Student: A loop tryptophan sits beside helices at this site on Dialister 3-dehydroquinate dehydratase. What suits such a surface?

The target: MSKTKIIVPLLGKNENEWEQELKELQDTSFDGLEWRADYSESPYSITAGKKAISFFKTQTDKPILVTLRTQKEGGQVVFEKEKYSSFFKHMLEQSVSSIDIEWALPLEITHSLLQQAKEKNCKVILSFHDMEHTPSTEKLVAIWKDMYVRGASVGKIACMARSKEDVHQMLYALLRTKKEIPHFPVVGISMGEIGKVTRLIGSLFDTPFTFVSGKNASAFGQLTVKEMEKYNSLFY

The starting nanobody: QVQLVESGGGLVQVGGSLRLSCVVSGSDFDNQITGWYRQAPGKRREMVADIFASGITLYAGSVKGRFTISRDNAKKTSYLQMNNVKPEDTGVYYCRLFNYDDYWGQGTQVTVSS

Predicted starting complex, target first:
């Protein structure tokens, strides 16, 4: 089984908090950073965003994923069509490694941003989060297929698990998707304590990334870098 | 203002066929998922079929192989072809338009009789 790359979300409001988060990661092994721009004190600000990317690039050579998570999908910002589009247009101009675009947003927005990212050789994660329920296995597979057809570099789905059956639905959807579109990288997560196993076994599905907190989880059931290192030592 | 108008419901004999239509106005139909959901008396509304903007389809297990969902983006219309109908297909059929927003039609009655 190949080793899943470890991405650490940064949840700071400003440069001082990001600097502290990065300091806490100094003695840990990780493969990239996710900037959760929705936690920023100025989340839609183009000027603040450019300064943030410049700061991160002075602090690390690791790839940077830019994410602006909307409230409907568990984040901090209310979606605003023009501001969302403008923010990512300008983030793409900063040569970031990848961006996260929410699959459920109006297709006009997601199609335009996918095209702009392709022109800049930036990878796009299309993501979907259900904060309340886990859809059927068939629905999850259909969403991943749609993400693939739209041209995403990675399809990410994270759904709240309320039962073991929800976890089984997610795992089976991962299995089915890897069989049907084997070259499309997918991430499937059952959120919450009952679904924590889905964050550990991503390599079974050739999952390209797992999101692991430094100290503070960005999603329910997320492991810390130290916890993931411990589990990885058992299998790799 | 978004409107979803269902038509084509009515009485159909067991084993027969019926075609439902849903015309959508006031929305970007081409870019959303459209679906058909049904509700029998005393039961919860359940998914019958969805079709994504990309053409990907989903079916409830109880209708797979018998029903076919399709869409015509030029006419802003969703179709449900119901073949080999059974008594348990009786109910009110609702058109749904969703992904970012979530809109429902008023419903059309389908009654399967022997």
């Amino acid at each position: 089984m190949s080793k899943t790359k470890i991405i650490v979300p940064l949840l700071g409001k400003n440069e001082n908090e990001w600097e502290q988060e990065l300091k806490e990661l100094q003695d840990t092994s990780f493969d990239g950073l996710e900037w959760r721009a929705d936690y920023s004190e100025s989340p839609y600000s183009i000027t603040a965003g450019k300064k943030a990317i410049s700061f991160f690039k002075t602090q690390t050579d690791k790839p940077i994923l830019v994410t602006l998570r909307t409230q409907k999908e568990g984040g901090q910002v209310v979606f605003e069509k023009e501001k969302y589009s403008s923010f990512f247009k300008h983030m793409l101009e900063q040569s970031v490694s990848s961006i996260d675009i929410e699959w459920a947003l109006p297709l006009e927005i997601t199609h335009s941003l996918l095209q702009q990212a392709k022109e800049k050789n930036c990878k796009v994660i299309l993501s979907f989060h259900d904060m309340e329920h886990t859809p059927s296995t068939e629905k999850l597979v259909a969403i991943w297929k749609d993400m693939y057809v739209r041209g995403a570099s990675v399809g990410k789905i994270a759904c709240m698990a309320r039962s073991k059956e929800d976890v089984h639905q997610m795992l089976y959807a991962l299995l089915r998707t890897k069989k049907e579109i084997p070259h499309f990288p997918v991430v499937g997560i059952s959120m919450g304590e009952i679904g924590k196993v889905t964050r550990l076994i991503g390599s079974l599905f050739d999952t390209p990334f797992t999101f692991v907190s430094g100290k503070n989880a960005s999603a329910f059931g997320q492991l810390t870098v130290k916890e993931m290192e411990k589990y990885n030592s058992l299998f790799y | 203002q978004v409107q979803l108008v269902e038509s084509g419901g009515g009485l159909v004999q067991v084993g027969g066929s019926l075609r439902l239509s849903c015309v959508v106005s006031g929305s970007d139909f081409d870019n959303q998922i459209t679906g058909w959901y049904r509700q029998a008396p005393g039961k919860r509304r359940e998914m019958v079929a969805d079709i994504f903007a990309s053409g990907i389809t989903l079916y409830a297990g109880s209708v797979k192989g018998r029903f076919t969902i399709s869409r015509d983006n030029a006419k802003k219309t969703s179709y449900l072809q119901m073949n080999n109908v059974k008594p348990e297909d009786t109910g009110v059929y609702y058109c749904r338009l969703f992904n970012y927003d979530d809109y429902w039609g008023q419903g059309t009655q389908v009654t399967v009789s022997s």

Tutor: Every structure here, and every gain, loss or tie, is a computational estimate rather than a measurement. That tryptophan is W103. Numbering runs sequentially along each chain, without an antibody scheme. Swaps alter the best nanobody so far, the template, and the residues they touch are the target's.

Student: Take L58F+F98H+N99G. In CDR2, L58 rests against target E138 and K139; in CDR3, F98 grazes K139 and N99 meets W103 and A104.

Tutor: It comes out behind in the prediction. F58 adds A142, but G99 trades its packing for a backbone hydrogen bond to K72. That lost packing may outweigh the gains.

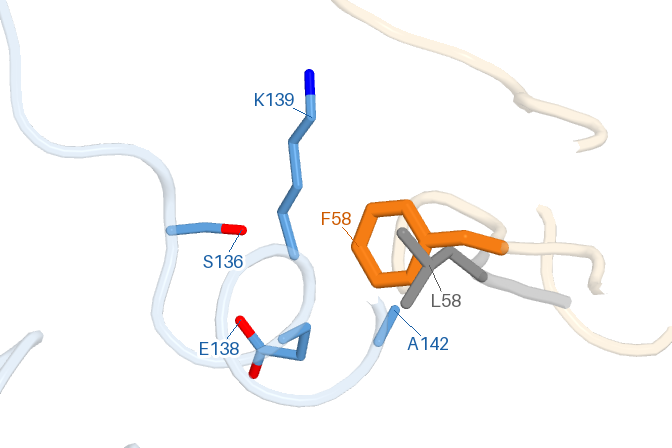
L58F near target E138, K139 and A142, with the old side chain gray, the new orange and target residues blue. The close-ups each come from a single predicted structure, whose polar contacts are dashed; the discussion ignores those that don't recur across predictions.

Student: And N31S+L58A+N99L? N31, in CDR1, touches target L107.

Tutor: This is predicted to be strongly deleterious. No reliable binding arrangement emerges, so contacts cannot explain why.

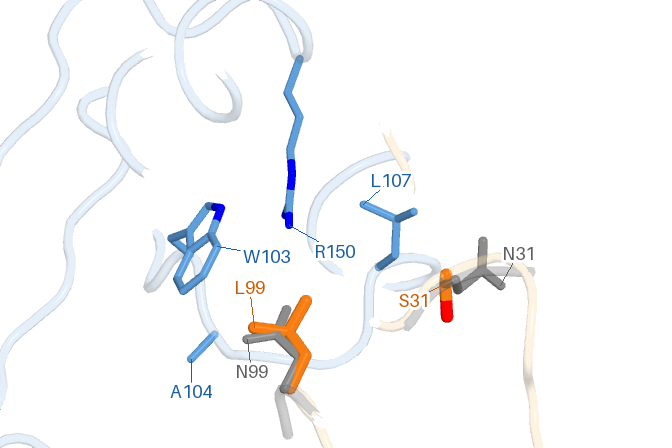
N31S+N99L overlaid on the template's pose, near target W103, A104 and L107.

Student: What about D50Y+S54R+L58Q? In CDR2, D50 forms a salt bridge with target K139, and S54 hydrogen-bonds to D146.

Tutor: It falls far behind in the prediction, with uncertain placement. Removing the charge that pairs with K139 is one plausible cause.

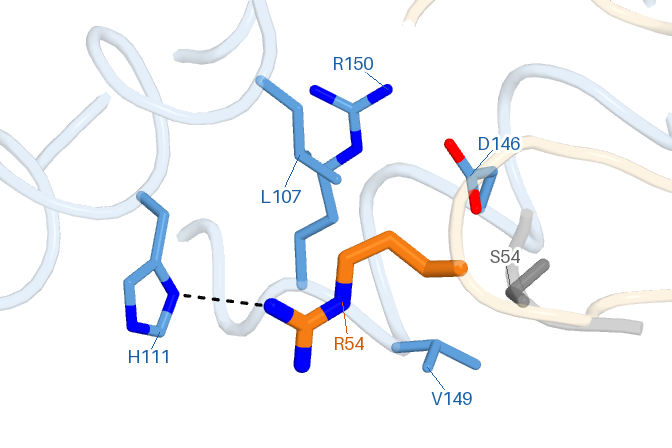
S54R near target D146, V149 and R150.

Student: I33V+D50L changes that aspartate along with CDR1's I33, which leans on target W103.

Tutor: The prediction is strongly deleterious, without a settled pose. Leucine cannot form the salt bridge, and valine may reach W103 less well.

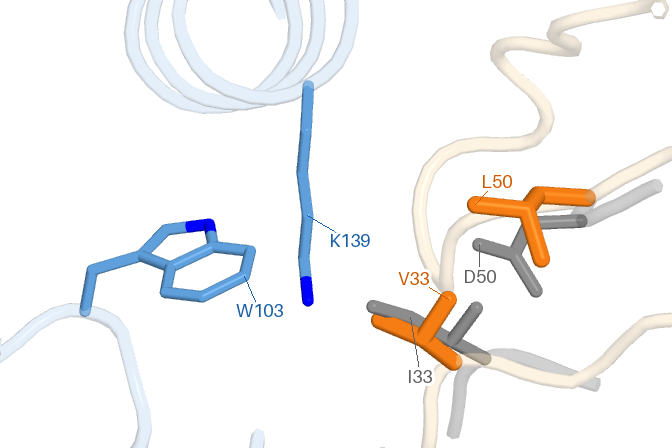
I33V+D50L beside target W103 and K139.

Student: How does F98Y+Y100F fare? Y100, in CDR3, lies against target F79, L105 and P106.

Tutor: It is predicted to be neutral, so the template stays. Y98 hydrogen-bonds to K139, while F100 keeps that packing, with backbone bonds to K72 and A104. The ring may suffice at 100, or the swaps may offset each other.

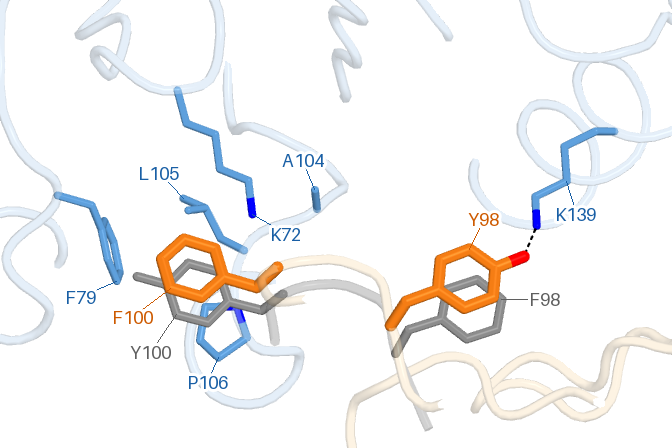
F98Y+Y100F among target F79, L105, P106 and K139.

Student: N31S+I33T+N99L changes residues touching target L107, W103 and A104.

Tutor: The prediction puts it far behind, with no dependable pose. A more polar residue at 33 may suit the tryptophan poorly, though the other swaps have also appeared in a losing variant.

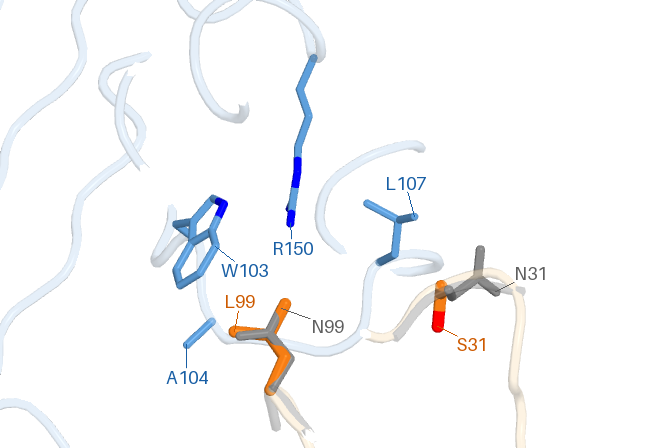
N31S+N99L from this variant, overlaid on the template's pose near target W103 and L107.

Student: What of N31L+D50G+Y100D, at the contacts with target L107, K139 and the F79 patch?

Tutor: Strongly deleterious, by prediction, and its placement is unresolved. It removes the salt bridge and offers a greasy patch a charge; either could hurt.

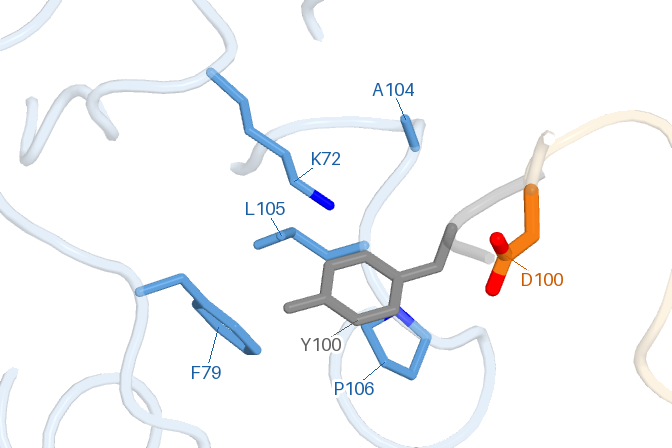
Y100D overlaid on the template's pose, near target F79, L105 and P106.

Student: And I56R+F98N? CDR2's I56 sits against target A142, K145 and D146.

Tutor: It comes out far behind, with no convincing predicted pose. Arginine may fit poorly beside K145, or the ring at 98 may be missed.

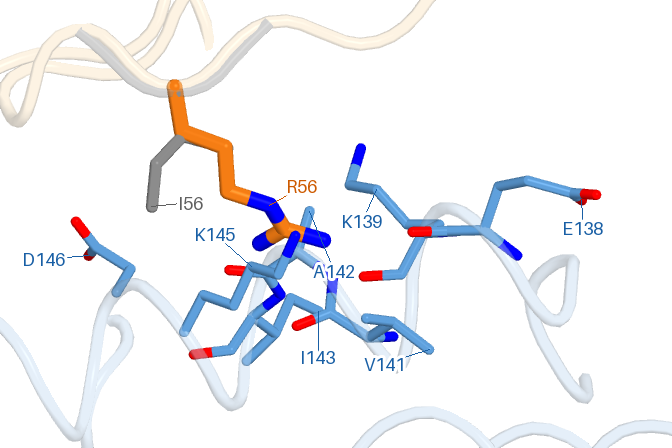
I56R overlaid on the template's pose, near target A142, K145 and D146.

Student: Consider F52H+L58Y. CDR2's F52 nestles among target W103, A142, I143 and D146.

Tutor: The pair is predicted to be highly deleterious, leaving the pose in doubt. Histidine may be too polar for that largely hydrophobic spot.

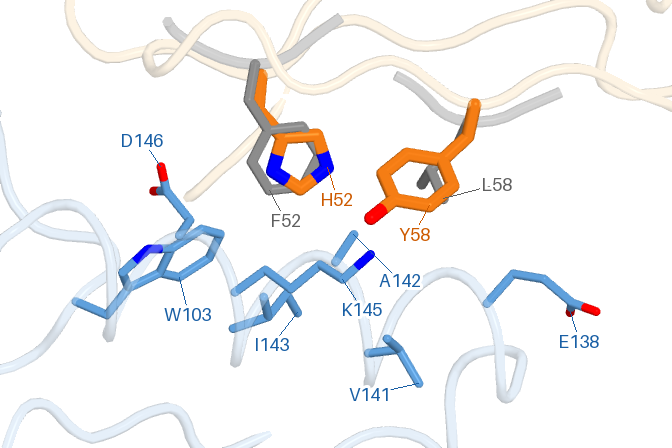
F52H+L58Y near target W103, E138, A142 and I143.

Student: F52K+F98Q+N99W changes the same ring, plus the CDR3 residues by target K139, W103 and A104.

Tutor: It lands far behind in the prediction, without trustworthy contacts. Burying lysine could be costly, as could tryptophan's bulk.

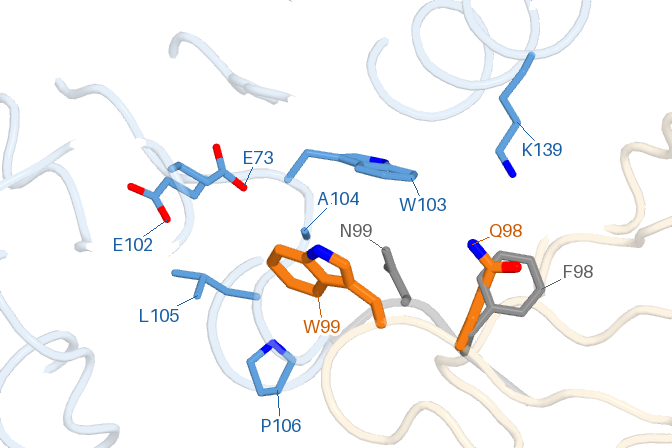
F98Q+N99W overlaid on the template's pose, near target W103, A104 and K139.

Student: What about F98Y+N99Q, at those same CDR3 contacts?

Tutor: It comes out ahead in the prediction and becomes the template. Y98 presses against K139 and hydrogen-bonds to it, while Q99 bonds to W103's backbone. Glutamine's extra reach may matter, since F98Y with Y100F only ties, but neither swap is isolated.

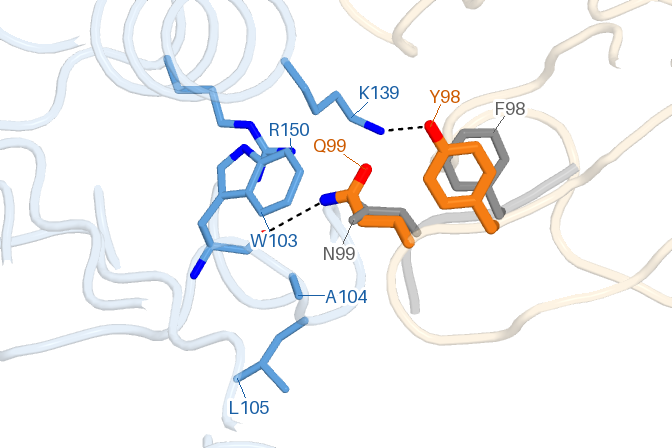
F98Y+N99Q beside target W103, A104 and K139.

Student: S54H+Y98D replaces the hydrogen-bond partners of target D146 and K139.

Tutor: That is predicted to be deleterious. H54 keeps the D146 bond and adds L107, V149 and R150, and D98 forms a salt bridge with K139. These contacts do not explain the loss.

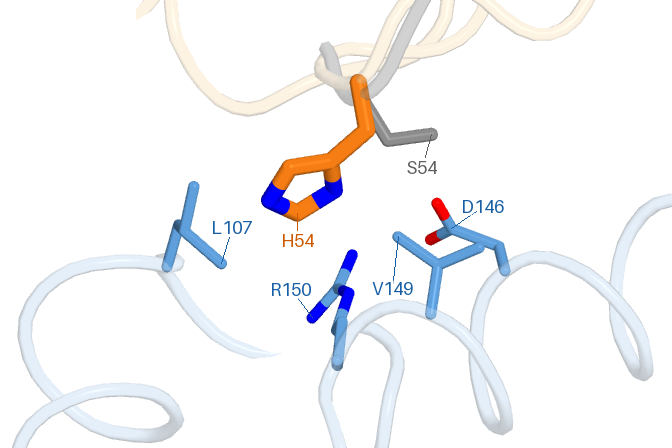
S54H among target L107, D146, V149 and R150.

Student: And N31L+S54T+T57I? N31 touches target L107, S54 bonds to D146, and CDR2's T57 has no consistent partner.

Tutor: This variant is predicted to be beneficial and is carried forward. L31 meets L107, and T54 keeps the bond while reaching V149, although Q99 loses its packing. Pairing leucines and adding threonine's methyl plausibly improve the hydrophobic fit, but the credit cannot be divided.

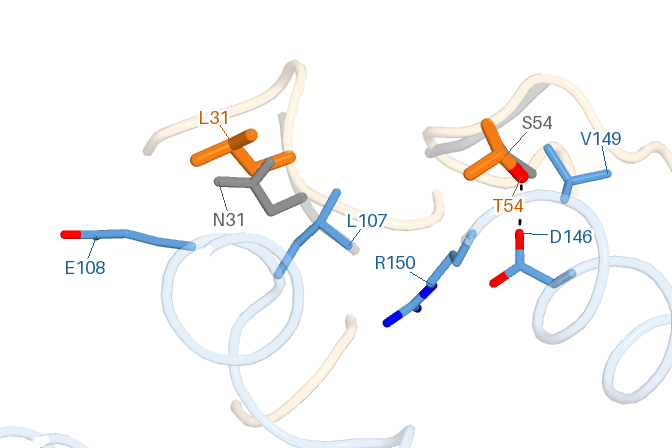
N31L+S54T near target L107, D146 and V149.

Student: How about D30S+L58A? CDR1's D30 makes no lasting contact, while L58 now covers target E138, K139 and A142.

Tutor: The prediction puts it ahead, making it the template. A58 only brushes E138 and A142, but the nanobody's framework Y37 gains a hydrogen bond to K139, and T54 reaches R150. A smaller residue may let the surfaces settle together, though removing D30's charge could also contribute.

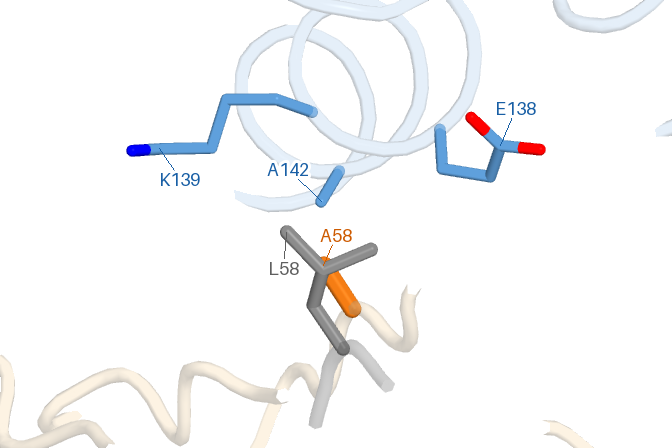
L58A beside target E138, K139 and A142.

Student: Take T54A+Y59R+Y100N. T54 engages target D146, V149 and R150, CDR2's Y59 skims E138, and Y100 covers K72, F79, L105 and P106.

Tutor: It comes out behind in the prediction. A54 loses the D146 bond, and N100 keeps its backbone bonds but packs only against P106. Those losses probably outweigh new hydrogen bonds from the nanobody's Q99.

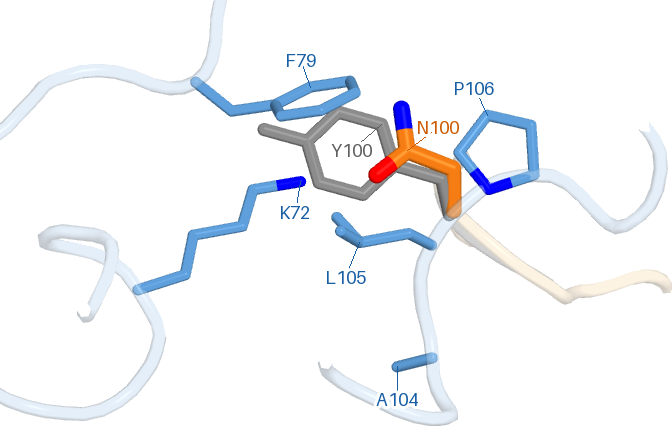
Y100N near target K72, F79, L105 and P106.

Student: And Y59W+Y100M, replacing the same tyrosines?

Tutor: The predicted effect is deleterious. M100 retains the backbone bonds and most packing, but the nanobody's Y37 loses its bond to K139. Flexible methionine may substitute imperfectly for a ring, or W59 may disturb its neighbours.

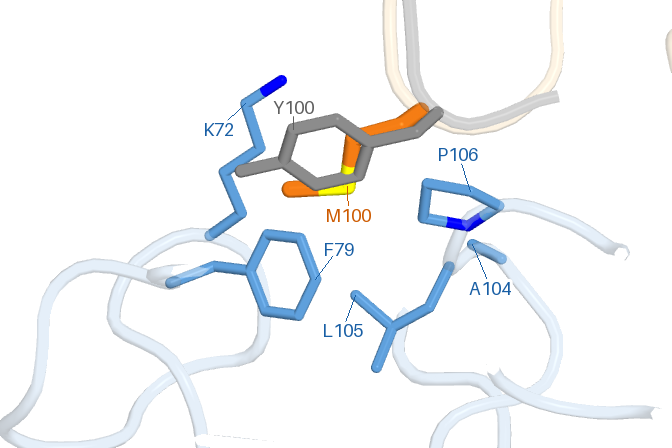
Y100M against target F79, L105 and P106.

Student: What of F52Y+I57K+A58T? F52 lies between target W103 and the helix bearing K139 and I143; I57 and A58 lightly touch A142.

Tutor: It comes out behind the template in the prediction. T58 bonds to E138's backbone, but Y52 loses K139 and I143, and the nanobody's D50 loses its salt bridge. The added hydroxyl may displace the ring, though the other swaps could share responsibility.

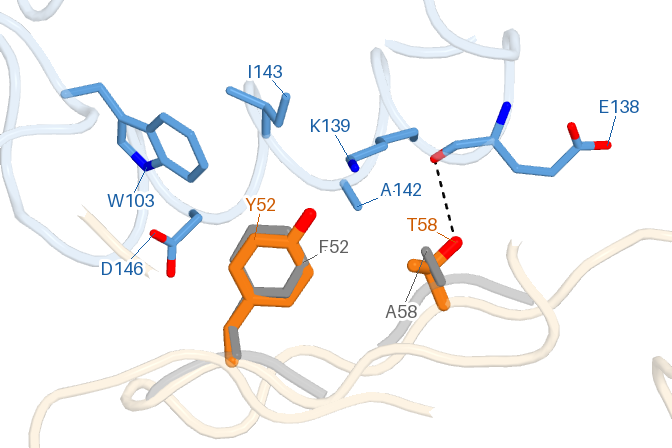
F52Y+A58T near target W103, E138, K139 and I143.

Student: Which design leads overall?

Tutor: The one carrying D30S+N31L+S54T+T57I+L58A+F98Y+N99Q, which comes out far ahead of the start, with a confidently predicted interface.

Its sequence: QVQLVESGGGLVQVGGSLRLSCVVSGSDFSLQITGWYRQAPGKRREMVADIFATGIIAYAGSVKGRFTISRDNAKKTSYLQMNNVKPEDTGVYYCRLYQYDDYWGQGTQVTVSS

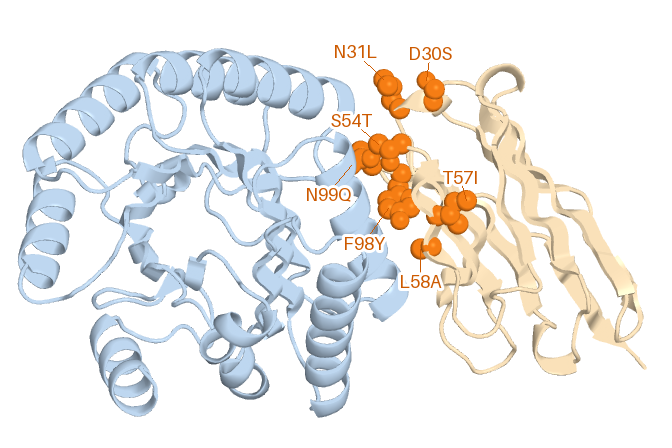
The final complex, target pale blue and nanobody pale orange, with side chains that differ from the start as orange spheres.

Student: So what does this target want from a binder?

Tutor: The predictions favor hydrophobic cover around target W103: the nanobody's I33 and F52 against the tryptophan, L31 against L107, I56 along the helix, and an aromatic ring at 100 over F79, L105 and P106. They also favor well-placed polar partners: D50, Y37 and Y98 around target K139, T54 bonding to D146, and Q99 reaching W103's backbone. A small residue suffices at 58.

Because the swaps come in groups, the cautions are inferences. On the nanobody, avoid removing the acid at 50, putting polar or charged groups at 52, or giving up the rings at 98 and 100. Extra contacts alone do not ensure a better prediction.